# Shaping a minibinder against a LuxR family regulator

A tyrosine sits on a strand of the target, offering both an aromatic ring and a hydroxyl group amid a site of helices and loops. The target is a LuxR family transcriptional regulator from Flavobacteriaceae, and the binder is a helical miniprotein of 85 residues.

Target sequence: MNSTINTFKILVLEDEFVIAQDIYEILEEEGFRNTKIANTYKQAKIITSTWDPQLVLCDINLCTPKNGNDFVTQLKKTNPFVEVIFVTAFNDFKTISSIKKVAPLNYILKPFSKKQLTIAVHLALNLINLNSHKTSVSLSKLSPTEIKITQQIANGYNSIEIGETLNISSKTVRNHRYNISKKLLLPKENNSLLKWAISNLT

Starting binder: MTPRERMTLELIESYQERVAYARRALAEARRSLAAFERAHPGASANTPDGDIREQYVDRVLAIEWLELIIDTWESIIRYLQSLLQ

Modelled complex:
Amino acid sequence: MNSTINTFKILVLEDEFVIAQDIYEILEEEGFRNTKIANTYKQAKIITSTWDPQLVLCDINLCTPKNGNDFVTQLKKTNPFVEVIFVTAFNDFKTISSIKKVAPLNYILKPFSKKQLTIAVHLALNLINLNSHKTSVSLSKLSPTEIKITQQIANGYNSIEIGETLNISSKTVRNHRYNISKKLLLPKENNSLLKWAISNLT
Amino acid sequence: MTPRERMTLELIESYQERVAYARRALAEARRSLAAFERAHPGASANTPDGDIREQYVDRVLAIEWLELIIDTWESIIRYLQSLLQ
């Protein structure tokens, strides 16, 4: 099911209260009703312990020992589908290597206009919904058993554990894994199905 | 042309203008590094003089930062262009 403007979960991570509130109000005027603000790394951790954002608008520079890039790097470990837009100053290049690893959807350079922010967030919603649709189309190619196996792989189970859960041999599970990989047209690389399952099903 | 196609073209133009601005800044940053290297032969990330090292590294990082932003915006443009096919 695609997210709508009203249901799209956005976390604003920005240490300057006035800037954070301005972003929040711009988003609310655009119809994004499910937005939360964190002004610190600690606040962001508390919020995301019980709430899974789909998008983080992330200021790299926080007035804390750990910066916004540290936060989103850690968040992706427990919420691998979260997408990131960095809202940043031109001079924030000191963390460029770790920023590359996050693979953000976009950058917004400060100072920014209302139009720049709303365009970037609407584009992010569209891209996130496109990825969800692509996953659904891919899953439609699989049998019910293959879907169950792929979900178990995403949950971290090995072929023996999956076989025990589904009451089939681990050899049969491995044959299914091969067929799933072929149906999904995955590269013939180690763990390609595991990577796909984690990225698309968790 | 549909309203969706018109909006997509406007977004492409907006990002193209951002890329053009960033490419001009990149050219300036590259010229700045070249001038710094002429003024301080042998400058590198390992230069013992901390002030020269910091100024060198800042210039290199500014270039890499602009390249990263441009790459991202160009990917967005390609995605938007694909919606018009």
């Amino acid at each position: 099911m695609n997210s709508t403007i009203n249901t799209f979960k956005i976390l604003v991570l920005e240490d300057e209260f006035v800037i954070a509130q301005d972003i929040y109000e711009i988003l609310e005027e655009e119809g994004f009703r499910n937005t939360k603000i964190a002004n610190t790394y600690k606040q962001a951790k508390i919020i995301t312990s019980t709430w899974d954002p789909q998008l983080v608008l992330c200021d790299i520079n926080l007035c804390t020992p750990k910066n916004g890039n540290d936060f989103v790097t850690q968040l992706k470990k427990t919420n691998p589908f979260v997408e990131v837009i960095f809202v940043t100053a031109f001079n924030d290049f000191k963390t460029i290597s770790s920023i590359k690893k996050v693979a953000p959807l976009n950058y917004i350079l400060k100072p920014f206009s209302k139009k720049q922010l709303t365009i970037a967030v609407h584009l992010a919603l569209n891209l996130i919904n496109l990825n969800s649709h692509k996953t659904s189309v891919s899953l439609s190619k699989l049998s019910p058993t293959e879907i169950k196996i792929t979900q178990q792989i995403a949950n971290g189970y090995n072929s023996i554990e999956i076989g025990e859960t589904l009451n089939i041999s681990s050899k049969t599970v491995r044959n299914h894994r091969y067929n799933i990989s072929k149906k999904l047209l995955l590269p013939k690389e180690n763990n390609s199905l595991l990577k796909w399952a984690i990225s698309n099903l968790t | 042309m549909t309203p969706r196609e018109r909006m997509t073209l406007e977004l492409i133009e907006s990002y193209q203008e951002r890329v053009a601005y960033a490419r001009r800044a990149l050219a300036e940053a590259r010229r700045s590094l070249a001038a710094f290297e002429r003024a301080h032969p042998g400058a590198s990330a390992n230069t013992p003089d901390g002030d020269i090292r910091e100024q060198y590294v800042d210039r290199v990082l500014a270039i890499e930062w602009l390249e990263l932003i441009i790459d991202t915006w160009e990917s967005i443009i390609r995605y938007l262009q694909s919606l018009l096919q």

All structures and binding effects here are computed; none has been measured. Each mutant makes one swap in the incumbent, the best binder so far.

## The binder's second helix

Problem: Binder Asp58 has no assignable partners, because the starting design cannot be placed reliably on the target. True or false: D58I strengthens binding.

Solution: False; predicted binding gets weaker. The mutant's placement is also uncertain, so contacts cannot explain the loss. Asp58 stays.

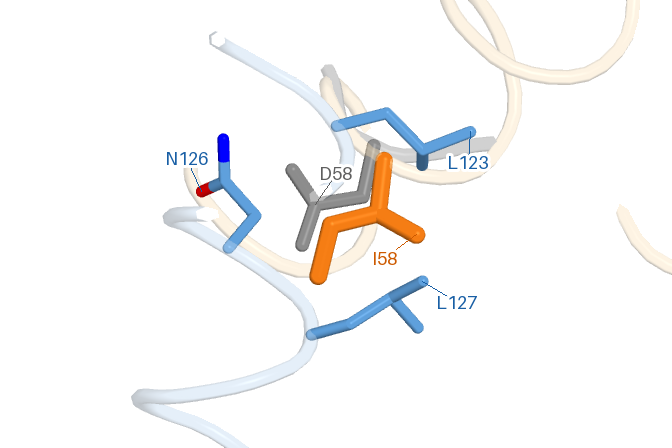
D58I near target Leu123, Asn126 and Leu127, with the old binder laid onto the new pose, the old side chain gray, the new one orange and target residues blue. Here and below, any dashes link polar atoms that lie close in one sampled model; the description keeps to bonds found in a majority of the models.

Problem: The partners of binder Leu61 are likewise unknown. Would L61I bind any differently from the incumbent?

Solution: No, the prediction is essentially the same. Moving the side chain's branch leaves the placement unresolved, and Leu61 remains.

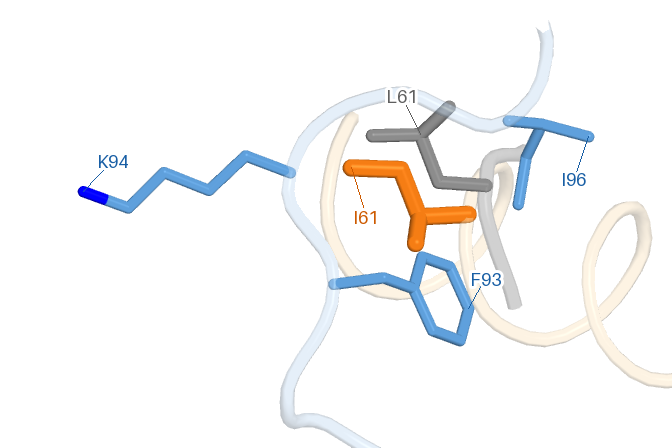
L61I beside target Phe93, Lys94 and Ile96.

## The binder's first helix

Problem: Binder Leu11 also lacks trustworthy contacts. What consequence does L11Y have for binding?

Solution: Predicted binding becomes far stronger, and this mutant becomes the incumbent. The binder now has a credible placement, with Tyr11 against target Ile119. The larger ring probably covers that hydrophobic surface better than leucine can.

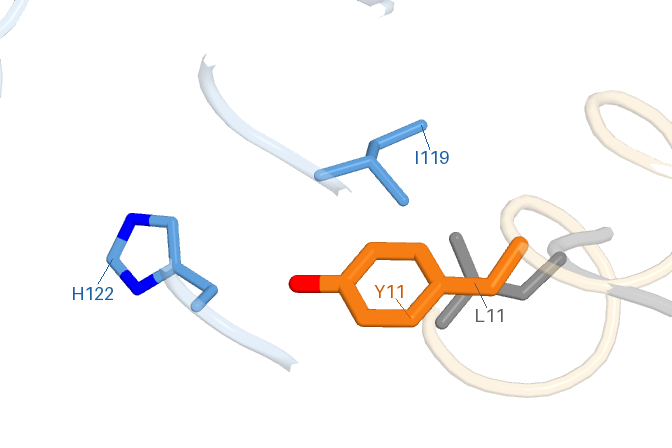
L11Y beside target Ile119 and His122.

Problem: Binder Arg18 rests against target Gln116. True or false: R18Q strengthens binding.

Solution: True, modelled binding improves, and the swap is kept. Gln18 still meets Gln116, while binder Tyr79 loses target Leu123, so the contacts do not explain the gain. A shorter, neutral side chain may simply suit a helix that also carries the target's positive Lys115.

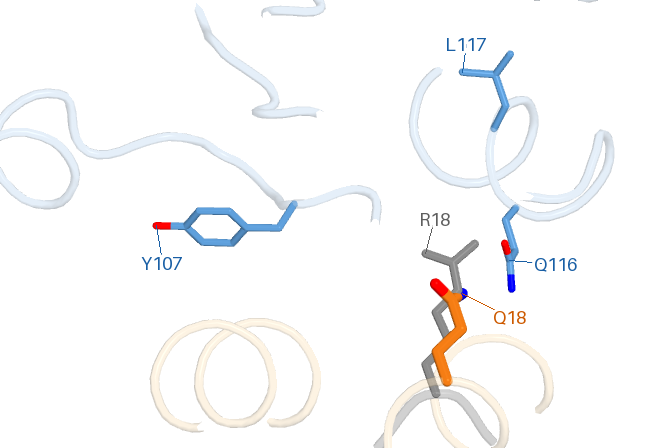
R18Q with target Tyr107, Gln116 and Leu117.

## The target surface around Phe93 and Tyr107

Problem: Trp65, on the binder's second helix, contacts target Ile60, Phe93, Ile96, Ile99 and Tyr107, and hydrogen bonds to the backbone of target Asp92. Would W65G bind any differently?

Solution: Yes, it is predicted to bind more strongly, and it becomes the incumbent. Gly65 only grazes target Phe93 and Ile96, but binder Leu61, Glu64 and Ile69 gain contacts with target Lys94, Ile96 and Phe93, respectively. Despite its own contacts, the bulky tryptophan may keep its neighbours from settling onto the target.

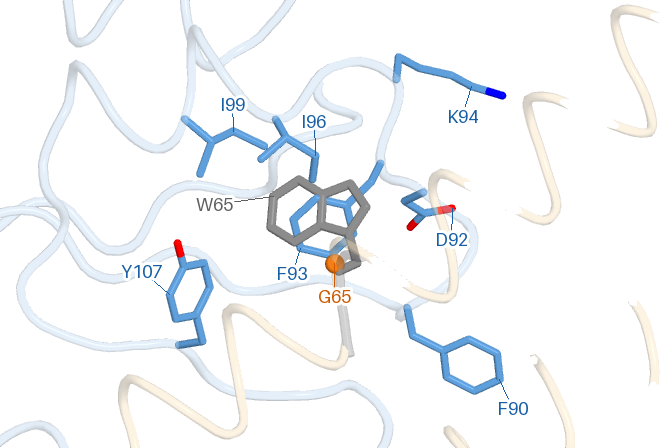
W65G among target Phe90, Asp92, Phe93, Ile96, Ile99 and Tyr107.

Problem: Binder Ala62 just brushes target Phe90. What does A62K do to binding?

Solution: Nothing appreciable, by prediction. Lys62 lies against Phe90, as does binder Tyr21 now. The cost of restraining a flexible, charged side chain may offset the added contact. Ala62 stays.

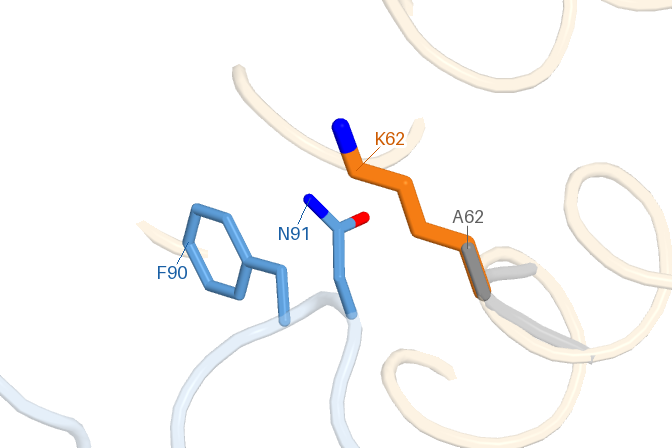
A62K beside target Phe90 and Asn91.

Problem: Binder Glu64 leans on target Ile96. True or false: E64R strengthens binding.

Solution: False; computed binding is essentially unchanged, and Glu64 remains. Arg64 meets the same isoleucine, suggesting that this contact uses the side chain's hydrocarbon stem, whatever the charge at its tip.

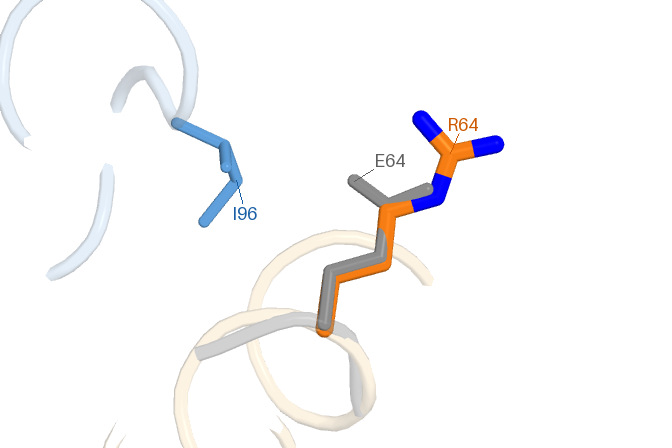
E64R beside target Ile96.

Problem: Binder Leu68 nestles against target Lys100 and Tyr107. Would L68H bind any differently from the incumbent?

Solution: Yes, more weakly in the model, so Leu68 stays. His68 keeps both partners, adds target Ile96 and hydrogen bonds to Tyr107. Among other shifts, binder Leu61 and Glu64 lose target Phe93 and Ile96, respectively. The new bond probably fails to repay the cost of shielding a polar ring from water.

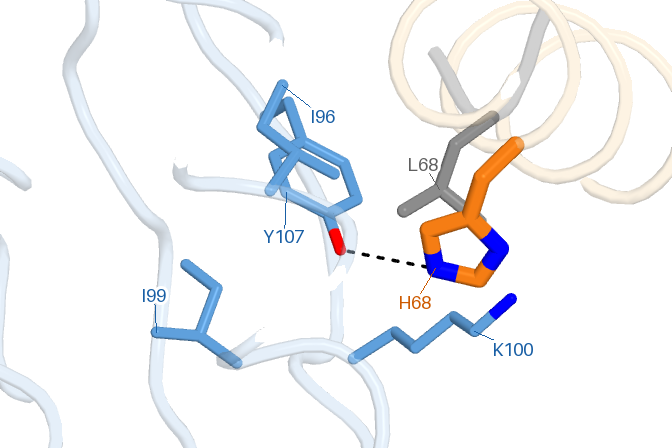
L68H among target Ile96, Ile99, Lys100 and Tyr107.

Problem: Binder Leu61 now lies along target loop residues Phe93, Lys94 and Thr95. What consequence does L61V have?

Solution: None to speak of in predicted binding. Val61 keeps Phe93 and Lys94 and trades Thr95 for target Ile96, so the loop seems to accept either aliphatic shape. The incumbent stands.

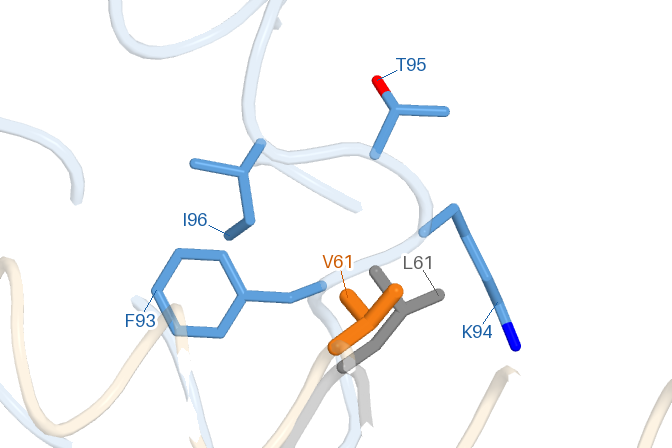
L61V with target Phe93, Lys94, Thr95 and Ile96.

Problem: Binder Gly65 makes only glancing contact with target Phe93 and Ile96. True or false: G65A strengthens binding.

Solution: False; predicted binding is about the same, and Gly65 remains. Ala65 meets target Phe90 and Phe93, while binder Ala62 gains Phe90 and binder Leu61 loses Phe93. A methyl group apparently fits without the crowding suspected for tryptophan.

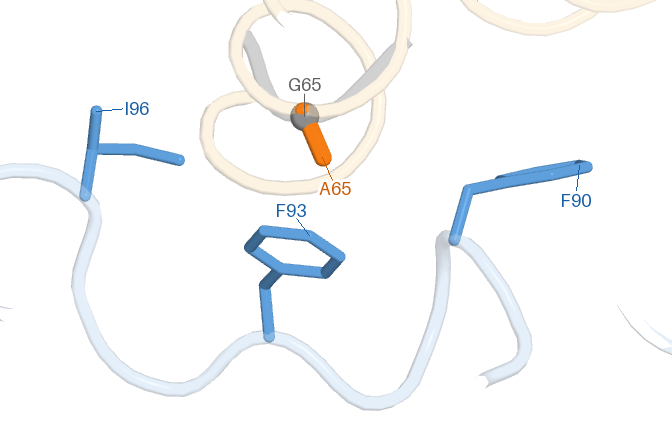
G65A beside target Phe90, Phe93 and Ile96.

## The target helix at Lys115

Problem: Glu10, on the binder's first helix, lies against target Lys115 and forms a salt bridge with it. Would E10W bind any differently?

Solution: No, modelled binding hardly differs, and Glu10 stays. Trp10 gives up the salt bridge but contacts both Lys115 and target Ile119, perhaps exchanging one modest interaction for another.

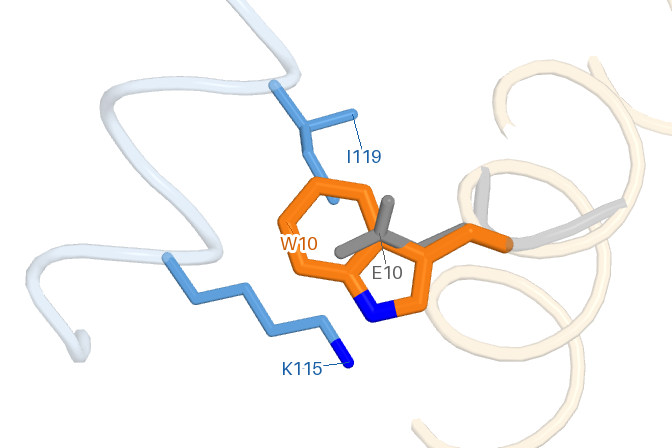
E10W beside target Lys115 and Ile119.

Problem: With binder Glu10 still paired to target Lys115, what effect does E10V have?

Solution: Predicted binding is essentially unchanged, and the incumbent stands. Val10 scarcely reaches Lys115, and binder Ile69 loses target Leu109. The salt bridge therefore seems to contribute little, as is common when water competes for the charges.

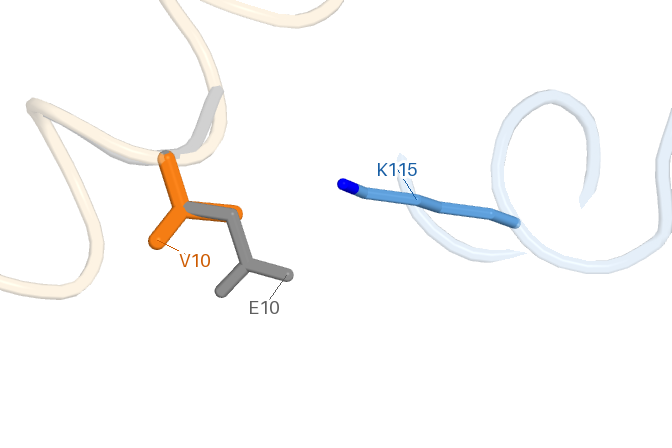
E10V beside target Lys115.

## The target strand at Asn106 and Tyr107, and the Phe90 loop

Problem: Binder Leu68 contacts target Lys100 and Tyr107. True or false: L68P strengthens binding.

Solution: False; computed binding gets weaker, and the swap is dropped. Pro68 only skims target Ile96 and Tyr107. Binder Tyr21 gains target Phe90, but binder Glu64 and Ile69 lose target Ile96 and Phe93, respectively. Proline likely fills the space poorly and, lacking a backbone amide hydrogen, may distort the helix.

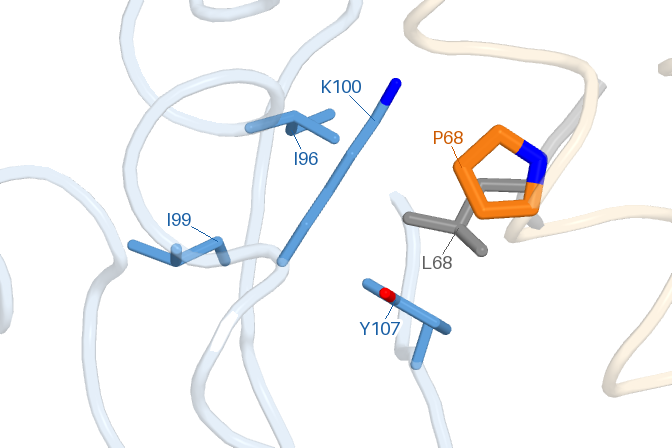
L68P among target Ile96, Ile99, Lys100 and Tyr107.

Problem: Tyr15, on the binder's first helix, hydrogen bonds to target Asn106 and rests on target Ile119. Would Y15L bind any differently?

Solution: Yes, far more weakly by prediction, so Tyr15 stays. Leu15 makes no lasting target contact. Binder Tyr11 picks up a hydrogen bond to Asn106, yet binder Glu10, Gln18 and Leu61 each lose some packing. Tyr15 probably anchors the helix, though this swap cannot separate the roles of ring and hydroxyl.

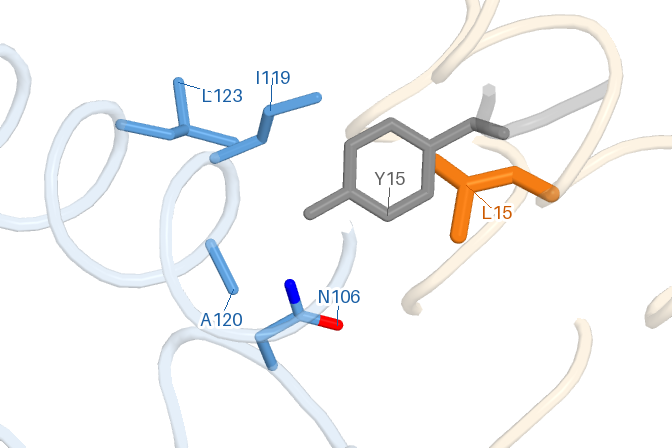
Y15L with target Asn106, Ile119, Ala120 and Leu123.

Problem: Leu66, on the binder's second helix, sits against target Phe90. What consequence does L66M have?

Solution: Essentially none for modelled binding, and Leu66 remains. Met66 keeps Phe90, joined there by binder Ala22 and Ile69, although Ile69 leaves target Leu109. These similarly sized hydrophobic side chains appear to serve equally well.

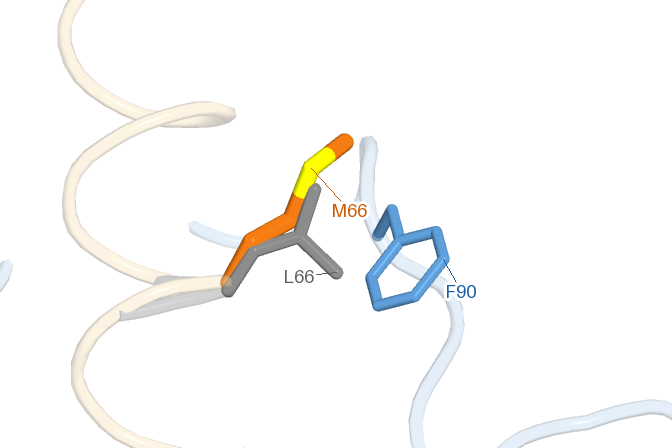
L66M beside target Phe90.

Problem: Binder Leu68 still rests on target Lys100 and Tyr107. True or false: L68S strengthens binding.

Solution: False; predicted binding weakens, and Leu68 is retained. Ser68 makes only faint contact with target Ile96, Lys100 and Tyr107. Binder Leu61 gains a backbone hydrogen bond to target Ser97, but it and binder Glu64 and Leu66 each lose some packing. Like histidine and proline, serine presumably cannot supply leucine's hydrophobic fit.

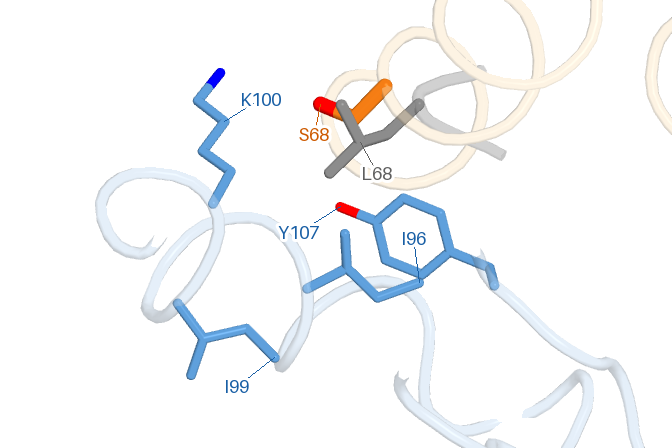
L68S among target Ile96, Ile99, Lys100 and Tyr107.

## The whole interface

The best design carries L11Y, R18Q and W65G. Its interface is modelled with confidence, and it is predicted to bind far better than the start.

Final binder: MTPRERMTLEYIESYQEQVAYARRALAEARRSLAAFERAHPGASANTPDGDIREQYVDRVLAIEGLELIIDTWESIIRYLQSLLQ

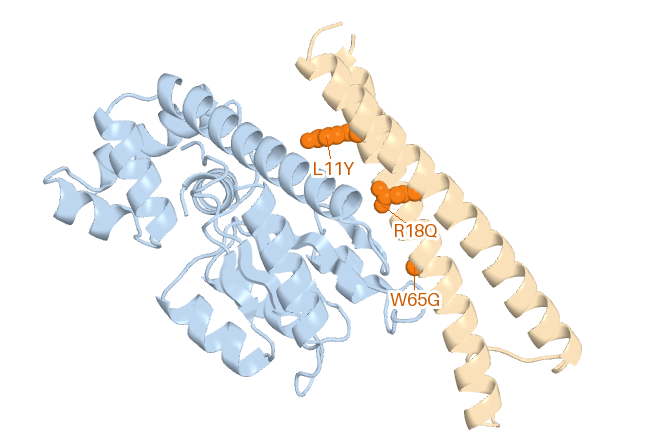
The final complex, with the target pale blue, the binder pale orange and side chains that differ from the start as orange spheres.

On the binder's first helix, the predictions strongly favor tyrosine over leucine at positions 11 and 15. Both rings meet target Ile119, and Tyr15 also hydrogen bonds to target Asn106. Glutamine is preferred to arginine at position 18.

On the second helix, they favor leucine at 68, against target Lys100 and Tyr107, and a small residue, glycine or alanine, at 65. Binder Asp58 forms a salt bridge with target Lys94 in the final model, although its advantage over isoleucine is seen only in the starting design. Binder Ile69, Thr72, Trp73 and Ile76 cover the target strand, where Trp73 hydrogen bonds to Asn106 and the backbone of Tyr107, and binder Tyr79 reaches target Leu127. No mutant tests those five positions.

Binder positions 10, 61, 62, 64 and 66 tolerate the swaps tried without predicted gain. The predictions argue against tryptophan's bulk at 65, against polar residues or proline at 68, and most of all against giving up either tyrosine at 11 or 15.